Designing a nanobody against a DUF2283 domain-containing protein

The site on this DUF2283 domain-containing protein from Pseudomonadota posed a problem of mixed chemistry. Its strands and loops placed acidic and basic side chains among nonpolar ones, so a binder had to cover greasy patches without stranding charged groups away from water. All structures and effects described here were computed by a predictive model, and none was confirmed by experiment.

Target sequence: MKTTYYPEDDILEIHLNDKPVAREVSYGWNLNVSYAADGGIREIVILEARESGLYPIATATERQAA

Starting nanobody sequence: QVQLQESGGGLVQAGGSLRLSCAVSGIIFSLATMRWYRQAPGKQRELVAIIFQLGQTMYADSAKGRFTISRDNTKNTVYLQMDNLKPEDTAVYYCNAKINLDSYWGQGTQVTVSS

A model of the two together, with the target as the first chain:
């Protein structure tokens, strides 16, 4: 999995794997998700990612009980 | 040996139309996401439109309602139909092909829109 942000274009790409694309779904005007034949997400492409509040991505790991 | 060759640019009056083409060789075209970008003198390159492998499309705000991206996998070609052109659309237009994490660029075609 590799996440790439293109600052010149405000594009966020989340690439999970290289499996052949079996299905694509666009959500609204700026989000496309491609799926592999096994139903897993293959890639997510987001336009105007920062402007839409979807970038930067903050990550947190929940503390595990000792 | 990957080649992306844009064509169809030129001089057009405001309100006119142009159709850009980008012929692609050296890759499996049906596996590529195709994009059009443009760059005006002294400005940053900007995205115009995307067409995904199975035909879904997305457009930048500047292109919505006026530009249409399409592809013909039998001709290994992506198109940009540009209608109701404005002087602000004057730029070099580049096609881009992306397969997985690999990206390929054409040399560009000049579009000039006179007022």
């Amino acid at each position: 999995m590799k996440t790439t942000y293109y600052p010149e274009d405000d594009i966020l790409e989340i690439h999970l794997n290289d499996k052949p694309v079996a299905r694509e779904v666009s959500y609204g005007w700026n989000l496309n998700v491609s799926y592999a034949a096994d139903g897993g997400i293959r890639e997510i492409v987001i336009l105007e990612a920062r402007e839409s509040g979807l970038y930067p991505i903050a990550t947190a790991t929940e503390r595990q009980a000792a | 040996q990957v080649q992306l060759q844009e064509s169809g640019g030129g001089l057009v009056q405001a309100g006119g139309s142009l159709r850009l083409s980008c012929a692609v060789s050296g890759i499996i075209f049906s596996l590529a996401t195709m994009r059009w970008y443009r760059q005006a003198p002294g400005k940053q390159r900007e995205l115009v439109a995307i067409i995904f492998q199975l035909g879904q499309t997305m457009y930048a705000d500047s292109a919505k309602g006026r530009f249409t991206i399409s592809r013909d996998n039998t001709k290994n070609t992506v198109y940009l139909q540009m209608d109701n052109l404005k002087p602000e659309d004057t730029a070099v237009y580049y096609c881009n092909a992306k397969i997985n994490l690999d990206s390929y660029w054409g040399q560009g075609t000049q579009v000039t829109v006179s007022s």

Residues are numbered sequentially along each chain, without an antibody numbering scheme. Initially, the nanobody's CDR2 loop lay against the target around Glu24, its CDR3 reached target Glu13 and His15, and its framework covered target Asp9. Each round applied changes to the nanobody serving as the template, meaning the best design so far.

1. With Arg35Tyr, Gln53Arg and Leu101Gly, predicted binding was improved. In CDR1, position 35 exchanged a salt bridge to target Glu13 for packing against target Ile11. In CDR2, Arg53 kept the backbone hydrogen bond to target Glu24, met Val21 and paired with Glu43, despite the like charge of nearby Arg42. In CDR3, Gly101 gave up leucine's contacts with target Lys2 and His15. No single change could be credited, and all three entered the template.

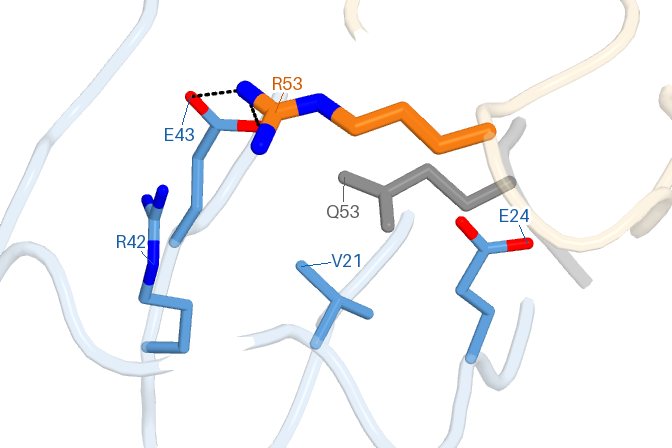
Gln53Arg beside target Val21, Glu24, Arg42 and Glu43, with the old side chain gray, the new one orange and target residues blue. Throughout, dashed lines are the polar contacts of just the one model drawn; the text follows the consensus of the predictions, so the two can differ.

2. Gly101Gln and Ser103Pro, both in CDR3, greatly reduced predicted binding. Gly101 had grazed target Thr4 and Tyr6, and Ser103 had rested against that tyrosine. The model could not place the variant reliably, so added bulk and a stiffened backbone were only possible explanations.

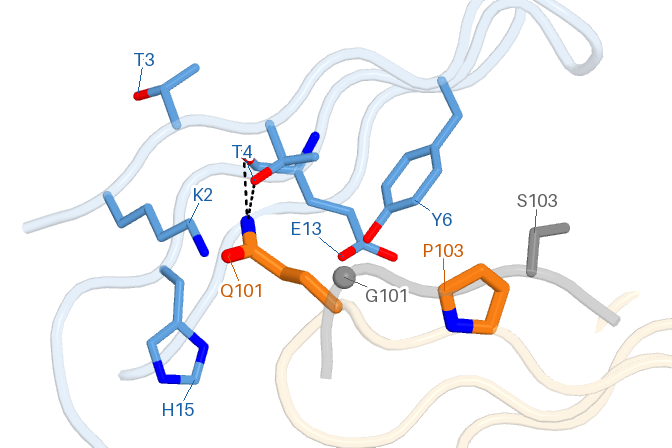
Gly101Gln and Ser103Pro near target Thr4, Tyr6, Glu13 and His15.

3. The CDR2 changes Phe52His, Gln56Lys and Met58Trp were predicted to be strongly deleterious, and no dependable complex emerged. Phe52 had covered target Asn32 and Val45, Gln56 had hydrogen-bonded to target Glu24 and Ser26, and Met58 had lain against target Trp29 and its neighbours. Altering polarity, charge and size together may have spoiled this fit.

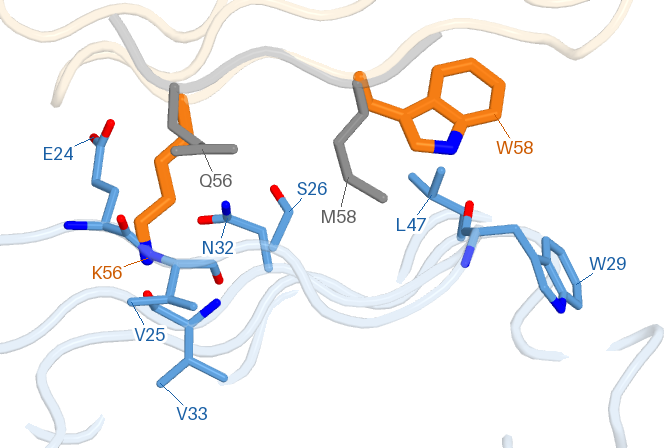
Met58Trp and Gln56Lys, laid onto the template's pose, with target Glu24, Ser26, Trp29 and Asn32.

4. Leu54Gly, Thr57Pro and Ser103Thr gave a design inferior by the score. Gly54 retained the backbone hydrogen bond to target Glu24 but lost leucine's packing along target Val21 through Glu24, a plausible cost. Pro57, like threonine, only skimmed target Ser26, while Thr103 made less contact with target Tyr6 than serine had.

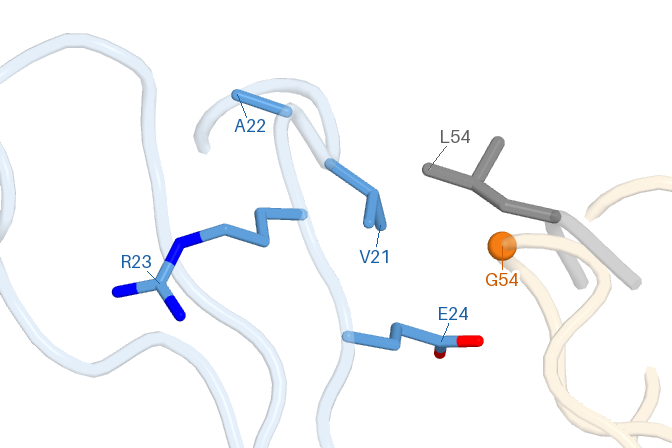
Leu54Gly beside target Val21, Ala22, Arg23 and Glu24.

5. Predicted affinity decreased with Gly55Glu and Gln56Met. Position 55 lost its backbone hydrogen bond to target Glu24 and brought a carboxylate near that acidic residue. Met56 packed much as glutamine had, but without an amide it gave up the hydrogen bond to target Ser26. Either loss could have mattered.

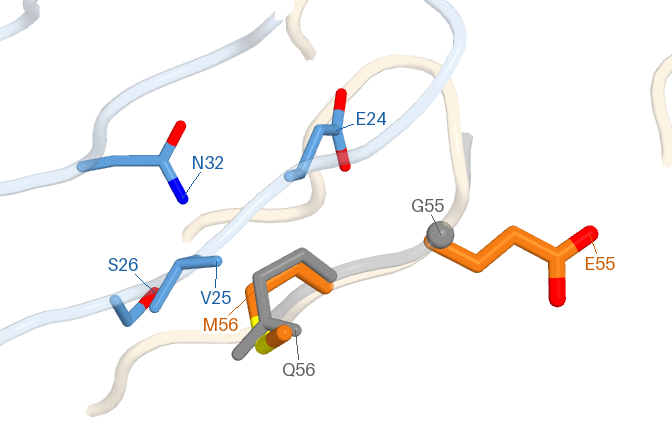
Gln56Met and Gly55Glu with target Glu24, Val25, Ser26 and Asn32.

6. Phe52Gly, Arg53Lys and Leu54Lys made the nanobody far less likely to bind, by the model, which found no convincing arrangement. The ring over target Val45 was gone, and a charged side chain replaced the leucine beside target Val21. These seemed likelier causes than Lys53, which preserved the positive charge that had paired with target Glu43.

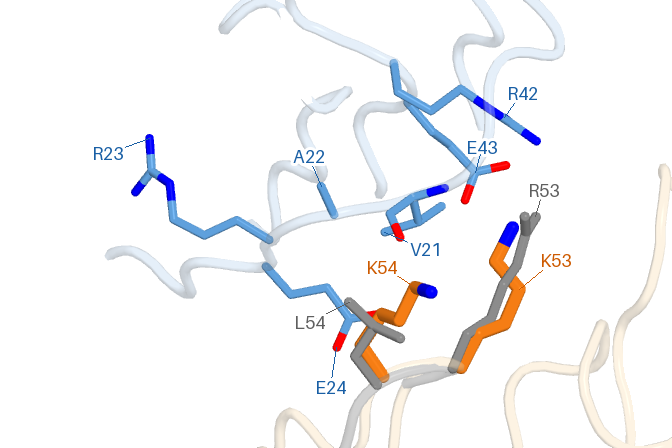
Leu54Lys and Arg53Lys, laid onto the template's pose, with target Val21, Glu24, Arg42 and Glu43.

7. After Met34Leu, Arg53Gln and Gln56Asn, predicted binding was essentially unchanged, and the template was retained. Position 34 in CDR1 had no consistent target contact in either form. Gln53 lost both the attraction to target Glu43 and the closeness to like-charged Arg42, effects that may have cancelled. The shorter Asn56 still hydrogen-bonded to target Glu24 and Ser26, and also reached Asn32.

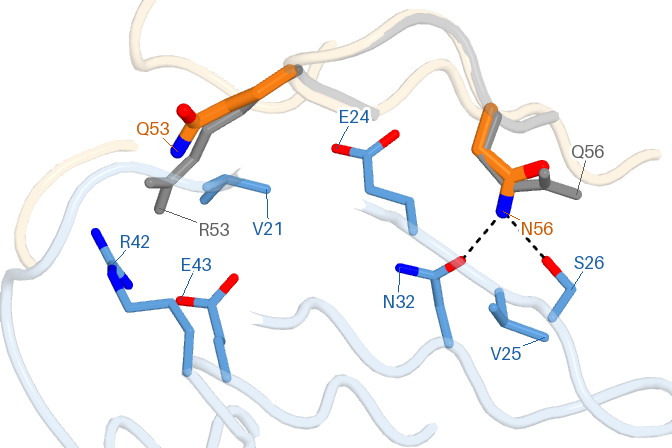
Gln56Asn and Arg53Gln with target Glu24, Ser26, Asn32, Arg42 and Glu43.

8. Arg53Glu with Gly101Leu was far inferior by the score and yielded no trustworthy complex. An acid now replaced the partner of target Glu43, inviting repulsion, while leucine restored bulk near target Thr4 and Tyr6. Their effects could not be separated.

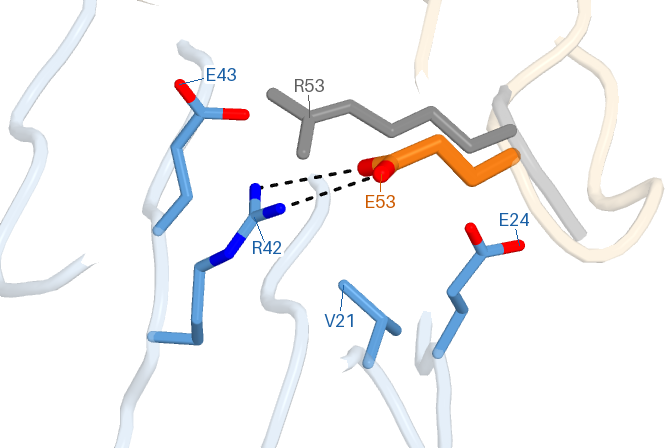
Arg53Glu among target Val21, Glu24, Arg42 and Glu43.

9. Tyr35Phe, Gln56Ile and Gly101Asn lowered predicted affinity sharply. Phe35 still lay against target Ile11, but Ile56 lost glutamine's hydrogen bonds to target Glu24 and Ser26. Asn101 formed new ones to target Thr4 and His15, a reminder that added contacts did not guarantee a better design.

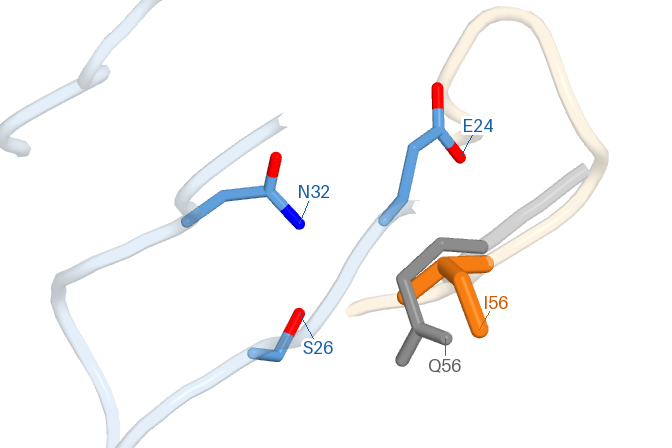
Gln56Ile beside target Glu24, Ser26 and Asn32.

10. The pair Phe52Pro and Ser103Gly was predicted to be highly deleterious, leaving the binding position uncertain. It removed the side chains that had met target Asn32, Val45 and Tyr6. Proline restricts a backbone and glycine loosens it, so both loops may also have changed shape.

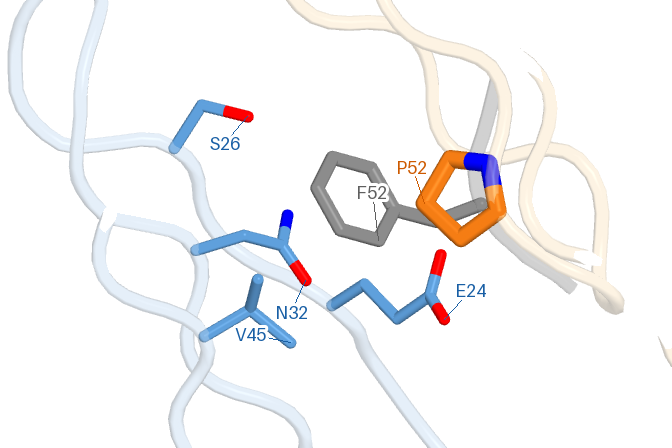
Phe52Pro with target Glu24, Ser26, Asn32 and Val45.

11. With Gly55His and Ser103Phe, predicted binding was much reduced. Rings replaced the glycine that had hydrogen-bonded to target Glu24 and the serine beside target Tyr6. Crowding was plausible, but the model offered no reliable structure in which to check it.

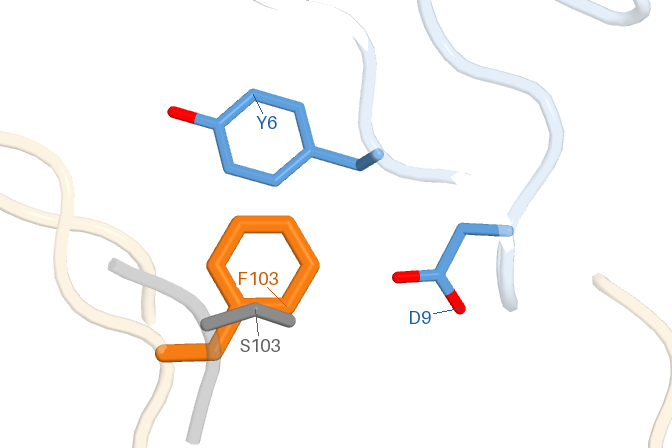
Ser103Phe near target Tyr6 and Asp9.

12. Gln56Asn, Gly101Leu and Ser103Ala were much inferior by the score. Leu101 returned to target Lys2 and His15, Ala103 left target Tyr6, and Asn56 bonded to target Ser26 and Asn32 but no longer to Glu24. The nanobody also lost hydrogen bonds to target Glu8 and Asp9. Since Asn56 had been tolerated in round 7, the CDR3 changes were the likelier cause.

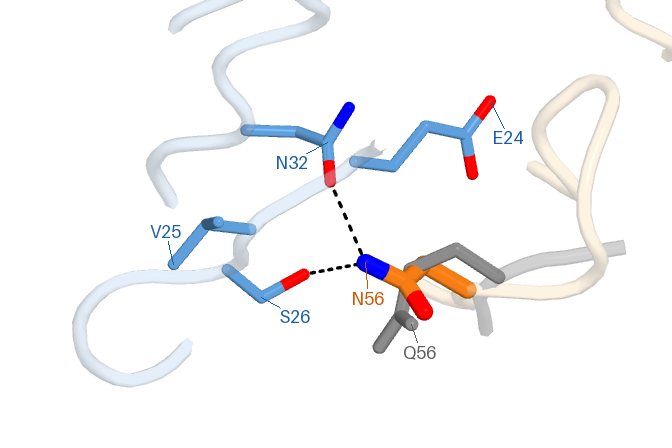
Gln56Asn with target Glu24, Val25, Ser26 and Asn32.

13. Tyr35Asn, Ile50Arg and Gln56Ala caused a large decrease in predicted affinity. Asn35 gave up the packing against target Ile11, and Ala56 the hydrogen bond to target Ser26. In CDR2, Arg50 traded contact with target Leu47 for a salt bridge to target Glu13. The new ion pair apparently could not offset these losses.

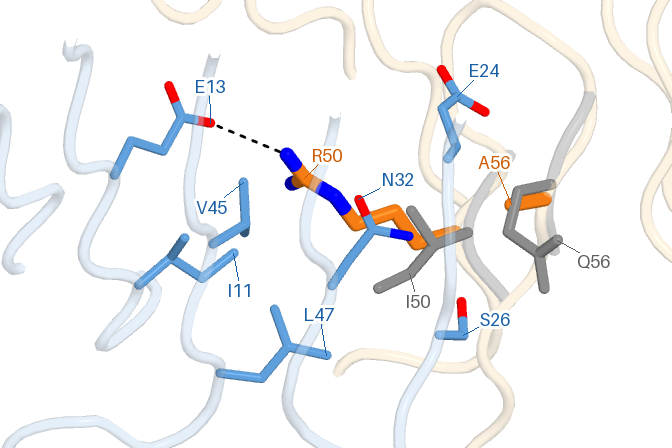
Gln56Ala and Ile50Arg with target Ile11, Glu13, Ser26 and Leu47.

14. Leu54Ile and Thr57Pro were predicted to be beneficial, and both were carried into the template. Ile54 preserved leucine's packing along target Val21 through Glu24 and its backbone hydrogen bond, while Pro57 only brushed target Ser26. Nanobody Lys98 gained contact with target Asp9, but had also done so in round 4, so the contacts explained little. Branching at 54 and proline at 57 may have steadied the loop.

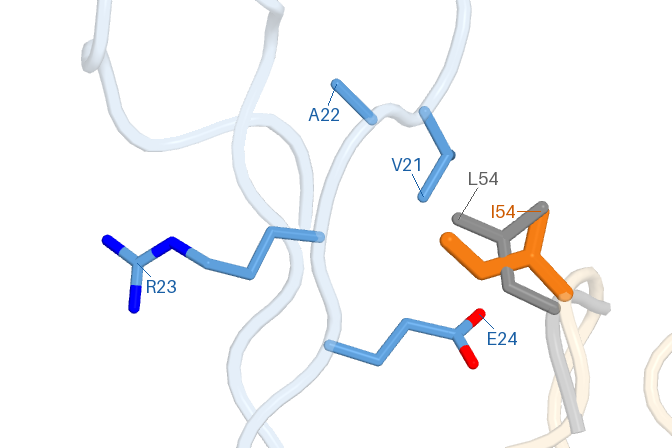
Leu54Ile beside target Val21, Ala22, Arg23 and Glu24.

15. Phe52Ile with Gly55Ser left the design much less likely to bind, by the model, and without a well-defined complex. Isoleucine lacked the flat ring that had spanned target Glu24, Asn32 and Val45. Serine may have disfavored the backbone shape that let Gly55 bond to target Glu24.

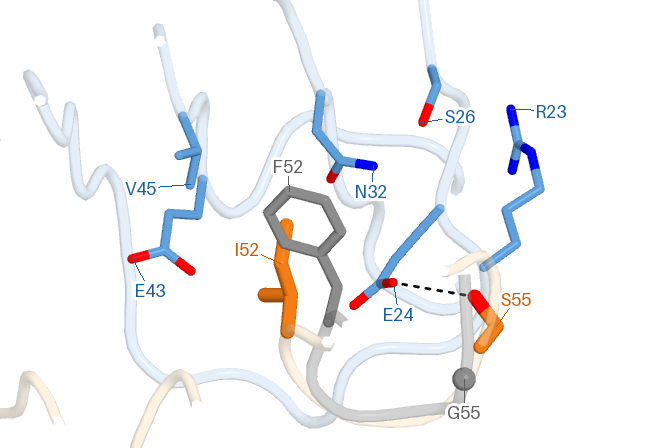
Phe52Ile and Gly55Ser with target Glu24, Ser26, Asn32 and Val45.

16. Predicted binding fell steeply with Ile54Phe, Asn96Tyr and Asp102Arg, and no credible placement was found. Ile54 had fitted along target Val21 through Glu24, whereas Asn96 and Asp102 in CDR3 had only grazed target Asp9 and Tyr6, respectively. All three replacements were larger and might have crowded the interface.

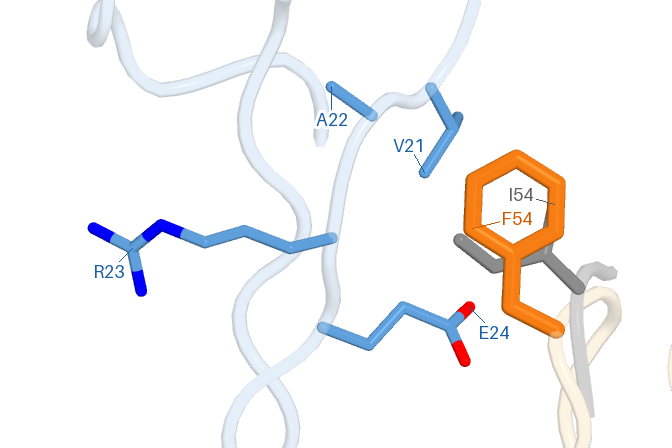
Ile54Phe beside target Val21, Ala22, Arg23 and Glu24.

17. Phe52Tyr and Asp102Glu were predicted to be roughly neutral and were not adopted. Tyr52 kept a ring against target Asn32 and Val45, though it no longer met Glu24, and Glu102 remained marginal to target Tyr6. Nanobody Gln56 lost its hydrogen bond to target Ser26, suggesting that this bond was dispensable here.

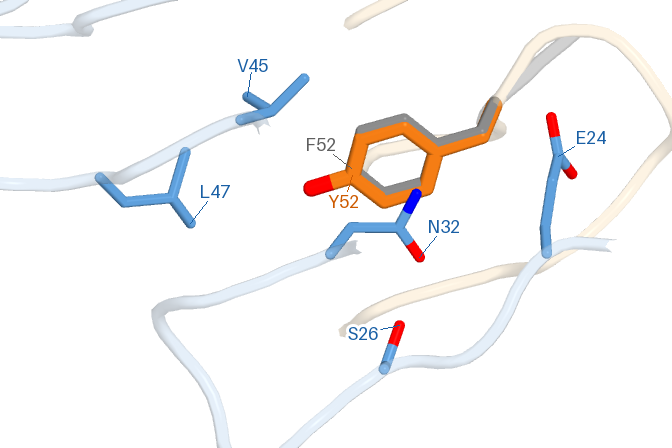
Phe52Tyr with target Glu24, Ser26, Asn32 and Val45.

18. Ile50Ser, Phe52Met and Gly101Leu markedly decreased predicted affinity. Ser50 scarcely reached target Leu47, which isoleucine had covered, while Met52 retained phenylalanine's partners. Leu101 pressed against target Thr4, and nanobody Tyr37 lost its hydrogen bond to target Asp9. Poorer nonpolar packing or renewed bulk at 101 could have been responsible.

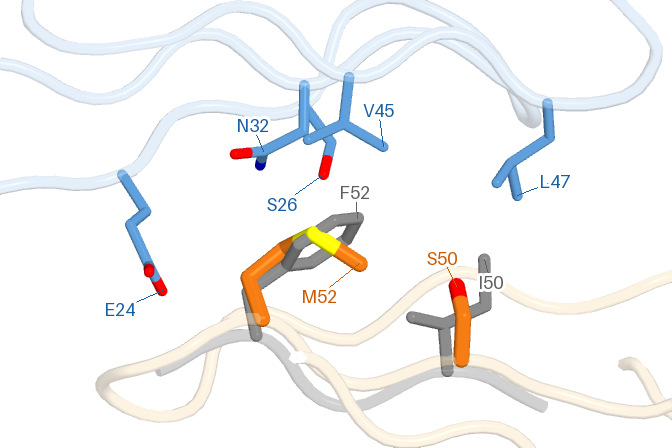
Phe52Met and Ile50Ser with target Glu24, Asn32, Val45 and Leu47.

19. Arg53Val, Gly55Ser and Pro57Gly reduced predicted binding. Val53 met target Val21 but lost the salt bridge to target Glu43, and Gly57, like proline, had little contact with target Ser26. Ser55 lost the backbone hydrogen bond to target Glu24, as Glu55 had in round 5, again suggesting that glycine suited this position.

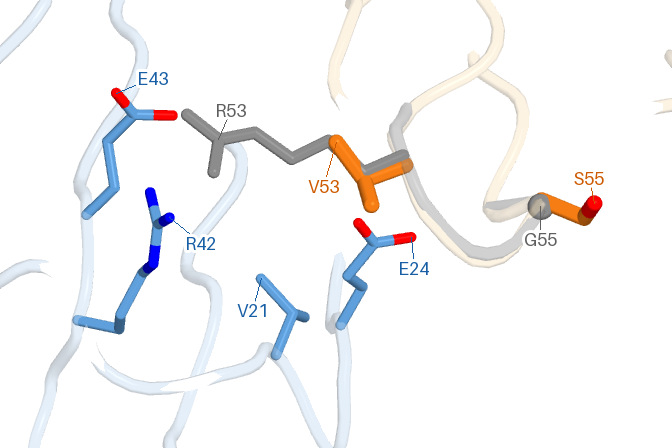
Arg53Val and Gly55Ser with target Val21, Glu24, Arg42 and Glu43.

The best design came from round 14 and carried Arg35Tyr, Gln53Arg, Leu54Ile, Thr57Pro and Leu101Gly. It was superior to the starting nanobody by the score, and its interface was modelled with confidence.

Final nanobody sequence: QVQLQESGGGLVQAGGSLRLSCAVSGIIFSLATMYWYRQAPGKQRELVAIIFRIGQPMYADSAKGRFTISRDNTKNTVYLQMDNLKPEDTAVYYCNAKINGDSYWGQGTQVTVSS

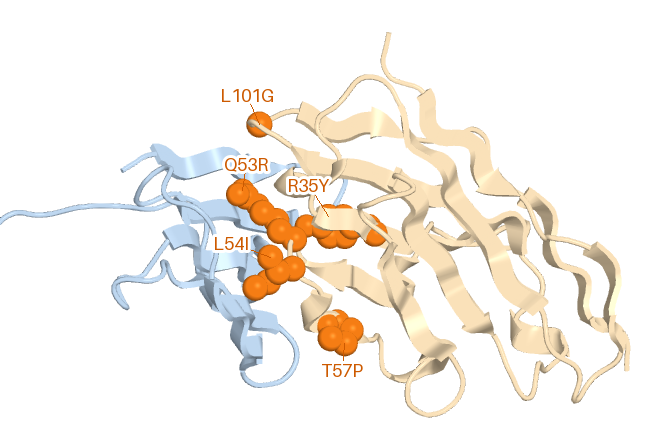
The final complex, with the target pale blue, the nanobody pale orange and side chains that differ from the start shown as orange spheres.

The predictions favored a CDR2 whose backbone, from positions 53 to 56, hydrogen-bonded to target Glu24. They preferred phenylalanine or tyrosine at 52 over target Val45, arginine or glutamine at 53, an aliphatic side chain at 54 beside target Val21, glycine at 55 and an amide at 56. Proline at 57 accompanied Ile54 in the best design. Nanobody Tyr35, Ile50 and Met58 supplied packing against target Ile11, Leu47 and Trp29, respectively. Nanobody Tyr37, Arg45, Lys98 and Trp105 surrounded target Asp9, although they were never varied. In CDR3, the model favored glycine at 101 and serine at 103, next to target Tyr6.

Because every round combined changes, these preferences remained inferences. The predictions argued against removing the six-membered ring at 52, placing an acid at 53, adding a side chain at 55 or 101, and exchanging nonpolar packing at 35, 50 or 54 for polar or charged groups.